Q: How can a nanobody grip a helical surface where greasy side chains lie among negatively charged glutamates? The site is on an acyl carrier protein from Paenibacillus.

Target: MSEQLKSQLHTLVGEIIEVDDFASDAHLSEELSIDSMMLIEIVARIEQRYQVKVAEELLPQMTSVDAIYSVVSGLLSGESEAAAGASE

Starting binder: QVQLVESGGGSVQAGGSLRLSCAASGSTLRIKIAGWFRQAPGKEREGVAALDNVKGSTYYANSVKGRFTVSLDNAKNTVYLQMNSLKPEDTALYYCAAYLSDLSGGSSSEVSLYWGQGTQVTVSA

Predicted structure:
Amino acid sequence: MSEQLKSQLHTLVGEIIEVDDFASDAHLSEELSIDSMMLIEIVARIEQRYQVKVAEELLPQMTSVDAIYSVVSGLLSGESEAAAGASE
Amino acid sequence: QVQLVESGGGSVQAGGSLRLSCAASGSTLRIKIAGWFRQAPGKEREGVAALDNVKGSTYYANSVKGRFTVSLDNAKNTVYLQMNSLKPEDTALYYCAAYLSDLSGGSSSEVSLYWGQGTQVTVSA
């Protein structure tokens, strides 16, 4: 799940910024010149593929593929933990 | 209560023009970042154009550059997509998506991305 998720996110980001080979820790805005509009496209695809909601307050944290992975992992884990918590 | 409502879709001949509108309902909601997306049958949804009202920047997919223009009317809280020189390949269901700010509670920190229902654009050869 986690390695597959990071690989999926790397590919997704690469498709939107039209770059195939970049480090997962590369800073998207400073090194890869993405803008807020490309970030919205990334968010839109993430929400569609993983069925999560990405709050606007999370956008400043989504600075690299690694950071996006941490955000998405948290969203997915929070949903699973919430469901598990209901069984307490 | 909060809704994005698209309008302006329809059928047009190739070479024609259409102007799509996306209005956010609610007196306290402000469009901060908005985008237009489209989905053709059998394809994934793709980004078409976007506007960042905070930075004042715009983005266009390569396939629409020079033909489409995105704009925002802050007074009407409405995002537009002016579509010129339309091609059959532009045929799709067009969606508006936006981050909105709700000021009624005094905080905007947890605004999520809202989606419209979509408006069909059909371009005949």

A: It has to cover nonpolar surface while leaving charges access to water or a polar partner. Every structure and binding effect here is computed, not measured.

Q: The first candidate is I33L, in the binder's CDR1, where isoleucine rests on target I40. What happens?

A: It is expected to help and becomes the running best. Leucine keeps I40 and also reaches target S36, perhaps because it branches farther from the backbone.

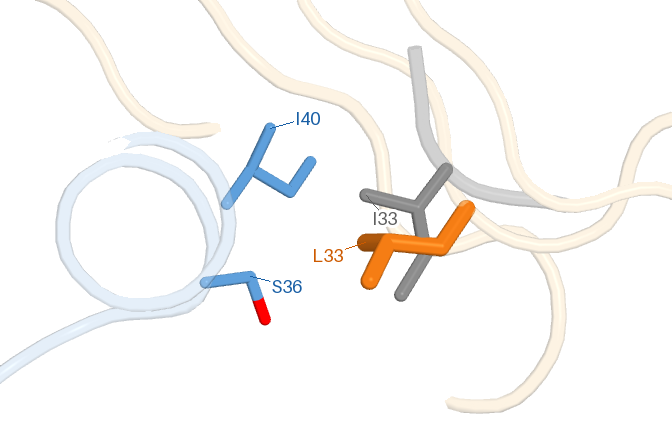
I33L beside target S36 and I40, with the old side chain gray, the new orange and target residues blue. These views use one predicted model apiece and draw its polar contacts as dashes; the discussion ignores those that don't recur across predictions.

Q: Next is Y99F+V111S, in CDR3. Y99 hydrogen-bonds to target V54's backbone and touches E56 and L59; V111 pairs backbones with target E56.

A: The pair is predicted to boost binding and is carried forward. F99 gives up the hydrogen bond but keeps the packing, while S111 adds a hydrogen bond to E56. Binder E110 gains target A55, and binder K32 loses its salt bridge to E56. Serine plausibly suits this acidic neighbor, though neither substitution is isolated.

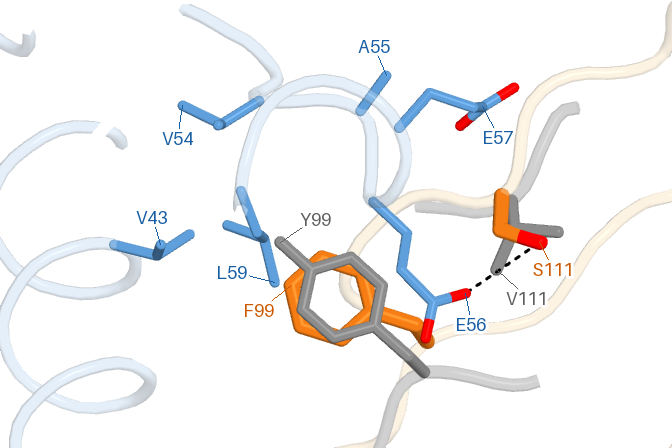
Y99F+V111S with target V54, E56 and L59.

Q: What about F99I+S109G? F99 lies against target E56 and L59; S109 has no lasting contact.

A: It scores far below the running best. The binder shifts, I99 retains only L59, and binder E110 leaves target A55, although binder L33 picks up target S36. Isoleucine may not span what the ring does, and glycine may loosen the loop.

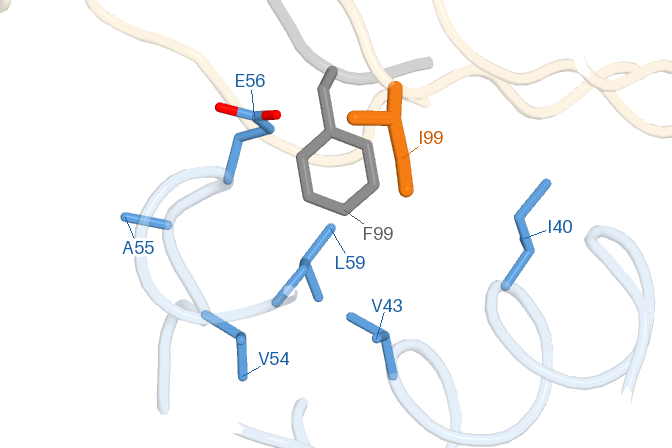
F99I near target E56 and L59.

Q: And G35S+F99V+S109D? Besides those same CDR3 positions, it changes CDR1's G35, which grazes target I40.

A: This is expected to hurt. V99 keeps both partners, S35 brushes target M37 and I40, and binder K32 regains its salt bridge. However, binder L33 and E110 lose target I40 and A55, respectively, suggesting a looser fit.

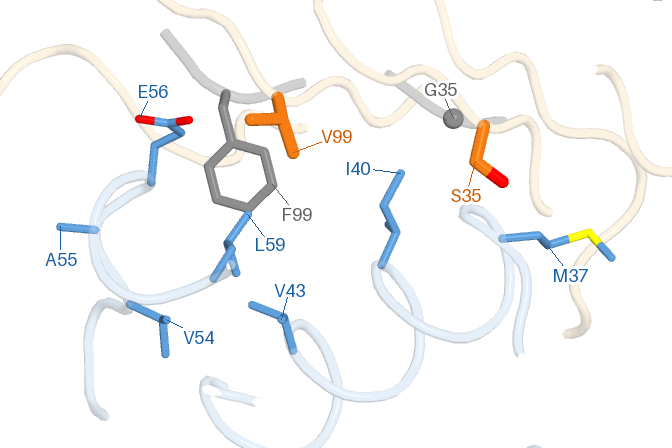
F99V+G35S with target M37, I40, E56 and L59.

Q: How does L33V+Y59W fare? L33 contacts target I40, and CDR2's Y59 covers target D35 and S36.

A: It is predicted to be strongly deleterious, and no reliable binding arrangement emerges. Valine may fall short, or tryptophan may crowd its neighbors.

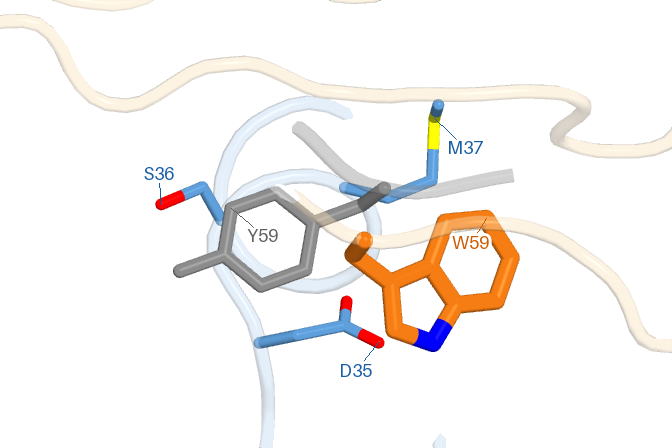
Y59W beside target D35, S36 and M37.

Q: What if Y59F alone alters that contact with target D35 and S36?

A: The prediction is neutral, so tyrosine stays. Phenylalanine touches the same residues, implying that the hydroxyl contributes little.

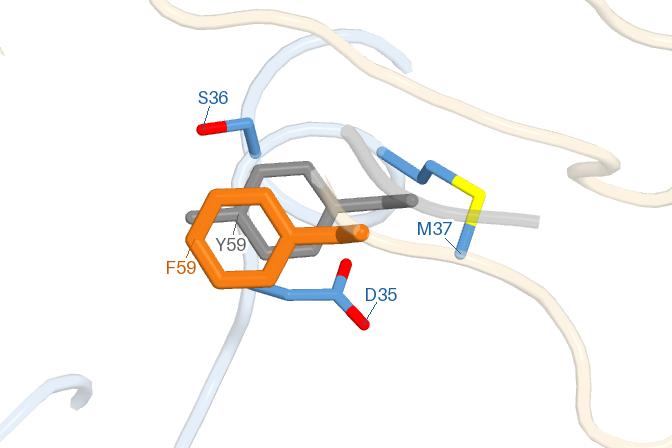
Y59F beside target D35, S36 and M37.

Q: Y59V+E110Q replaces that ring and the CDR3 glutamate lying on target A55. Does it matter?

A: It scores about level and is not kept. V59 meets target D35 and M37, Q110 has no stable partner, and binder S111 loses its packing against target E56. Neither original side chain appears essential.

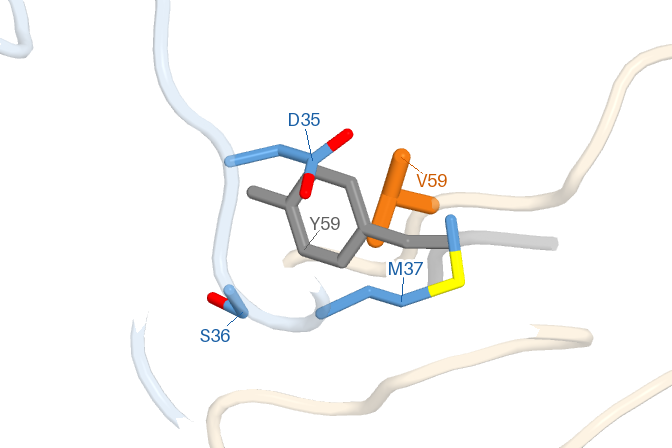
Y59V with target D35, S36 and M37.

Q: Then comes T28D+E110P+S112Y. CDR1's T28 makes no regular contact, E110 touches target A55, and S112 skims target K53 and V54.

A: This candidate is expected to enhance affinity and becomes the running best. Y112 lies across K53, V54 and A55, whereas P110 only brushes A55 and D28 stays free. The ring covering this target loop is the likeliest explanation, though proline might also stiffen CDR3.

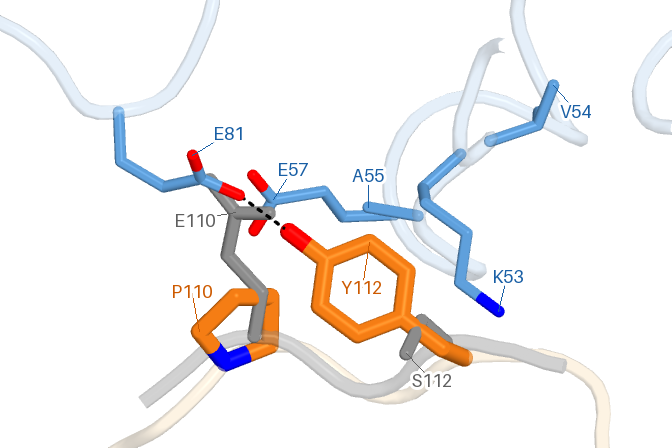
S112Y+E110P by target K53, V54 and A55.

Q: What of Y112V+L113K? Y112 covers that loop, and L113 sits against target I40, V43 and A44.

A: It is predicted to diminish binding sharply, leaving the binder's placement uncertain. Burying lysine's charge on a nonpolar helix face would probably be costly, and valine offers less surface than tyrosine.

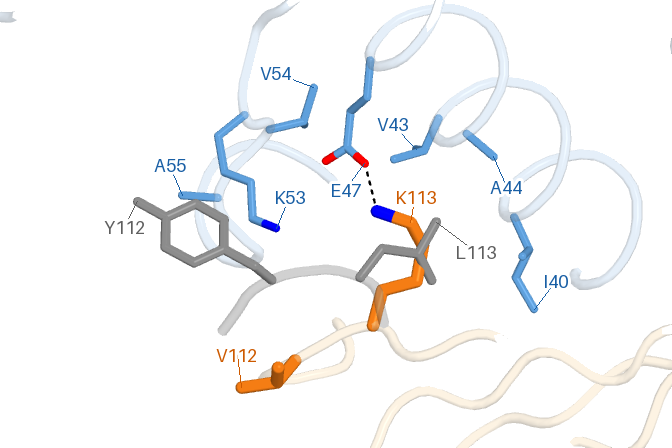
L113K+Y112V with target I40, V43, A44 and V54.

Q: Consider L33A+F99Y+Y112S. On the target, L33 touches S36 and I40, F99 touches V43, E56 and L59, and Y112 spans K53 to A55.

A: It scores far lower. A33 and S112 lose their hold, and binder A50 leaves target S36. Y99 recovers the hydrogen bond to target V54 but drops V43. That bond apparently cannot repay so much lost packing.

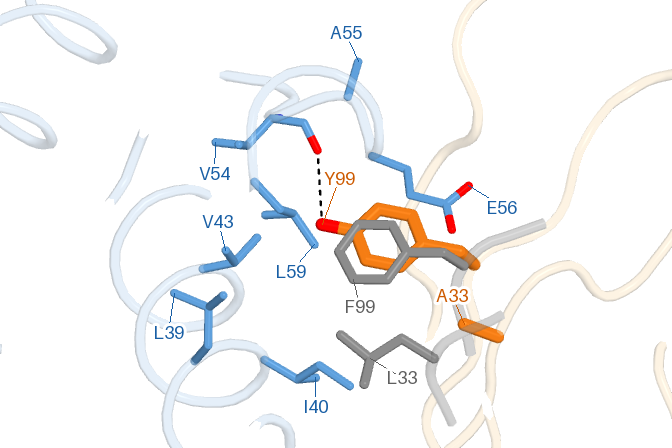
F99Y+L33A among target I40, V43, V54 and L59.

Q: K32Y+F99Y+Y112D changes the same two rings, plus CDR1's K32, which leans on target E56. What is the result?

A: It is expected to reduce affinity greatly. Y32 disengages, Y99 again trades target V43 for the V54 bond, D112 retains only target K53, and binder L113 loses target A44. Removing a positive charge and adding a negative one probably also suits this acidic surface poorly.

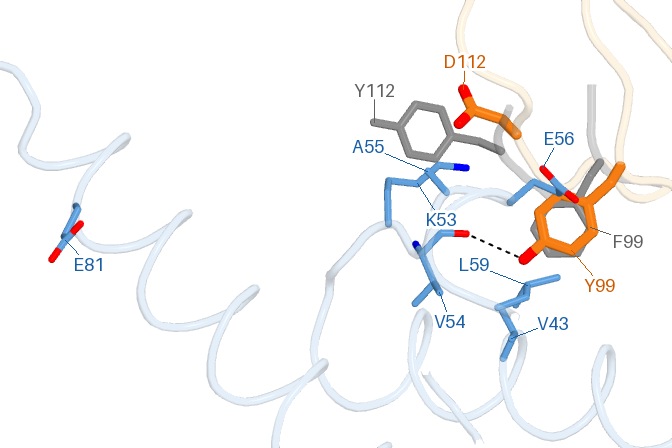
F99Y+Y112D with target V43, K53, V54 and E56.

Q: And A50W+F99R+L113V? CDR2's A50 contacts target S36 and M37, while F99 and L113 share target V43.

A: The combination is expected to hurt badly. Without a dependable modelled complex, reasons are guesses: tryptophan may be too bulky, arginine too polar, or valine too short.

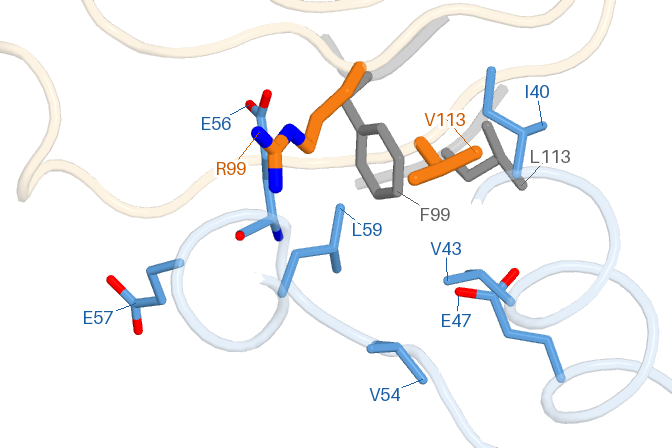
F99R+L113V laid onto the earlier design's pose, near target I40, V43 and L59.

Q: How about D52Y+F99H+Y112V? CDR2's D52 lightly touches target S36; F99 and Y112 cover the target around V43 and V54.

A: It falls far below the running best, with no convincing placement. A more polar ring at 99 and no ring at 112 could erode the packing, though D52Y may contribute.

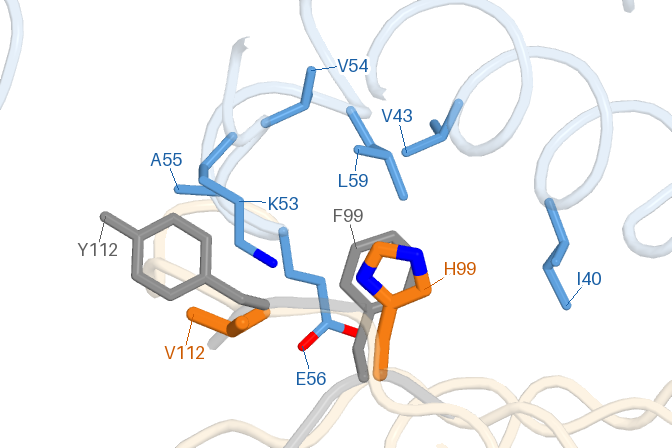
F99H+Y112V overlaid on the earlier pose, with target V43, V54 and L59.

Q: In G35I+D52H+L113E, G35 and D52 just reach target I40 and S36, respectively, while L113 covers target I40, V43 and A44. What follows?

A: This is predicted to be highly deleterious, and the complex cannot be modelled reliably. Glutamate, like lysine, would put charge against nonpolar residues, although added bulk at the other positions could also interfere.

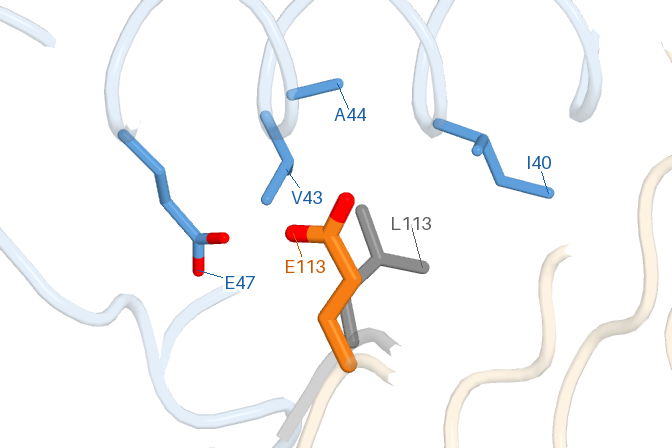
L113E superimposed on the earlier pose, facing target I40, V43, A44 and E47.

Q: L100V+S101K changes CDR3 residues with no persistent target contact. How does it compare?

A: It scores above the running best and replaces it. K101 forms a salt bridge with target E57, binder S111 hydrogen-bonds to E57 too, and binder K32 bridges to target E56. These gains seem to outweigh what CDR2 loses at target D35, S36 and M37. V100 remains unengaged, so its role is unclear.

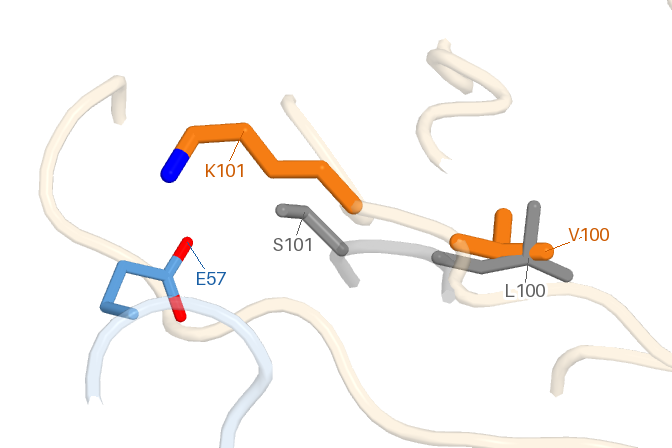
S101K+L100V near target E57.

Q: What about K101Y+S109R+Y112F? K101 pairs with target E57, S109 grazes it, and Y112 spans target K53 to A55.

A: It is predicted to diminish binding substantially. F112 preserves the loop contacts, but neither Y101 nor R109 engages. Binder S111 loses its E57 bond and binder L33 loses target S36, although CDR2 regains target D35 and M37. Letting go of E57 is the likely cost; a positive charge elsewhere in CDR3 apparently does not compensate.

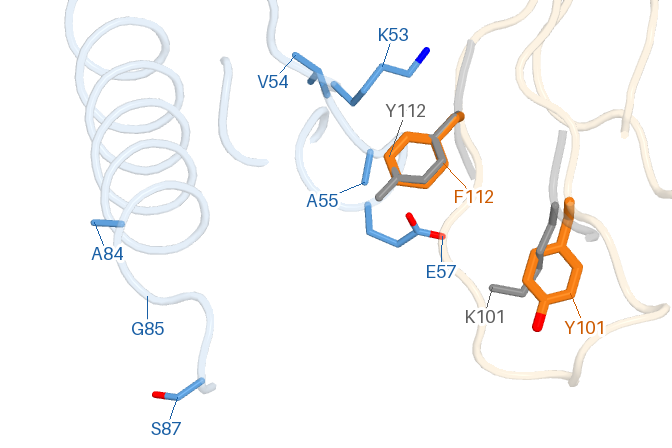
Y112F+K101Y with target K53, V54, A55 and E57.

Q: Which design is best overall?

A: The one carrying T28D+I33L+Y99F+L100V+S101K+E110P+V111S+S112Y. It scores far above the start, with moderate confidence in its predicted interface.

Final binder: QVQLVESGGGSVQAGGSLRLSCAASGSDLRIKLAGWFRQAPGKEREGVAALDNVKGSTYYANSVKGRFTVSLDNAKNTVYLQMNSLKPEDTALYYCAAFVKDLSGGSSSPSYLYWGQGTQVTVSA

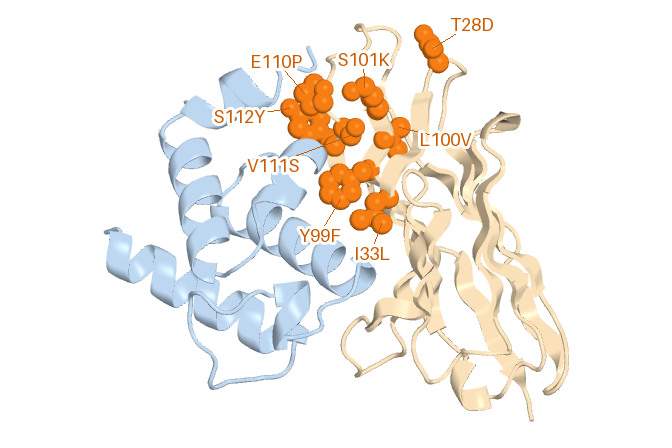
The whole final complex, with the target pale blue, the binder pale orange and substituted side chains as orange spheres.

Q: So what does this target want from a binder?

A: The predictions favor a nonpolar center with positive charges at its edge. Binder L33, F99 and L113 cover target I40, V43, A44 and L59, supported by framework F37 and W115, while an aromatic ring at 112 covers the target's K53 to A55 loop. Binder K32, K101 and the small, polar S111 engage target E56 and E57, and framework R45 pairs with target E41. Binder positions 59 and 110 seem more tolerant.

The predictions disfavor candidates that put charge at binder 99 or 113, shrink 33, remove the rings at 99 or 112, or replace either lysine. Those substitutions all come in combinations, so their individual costs remain inferences.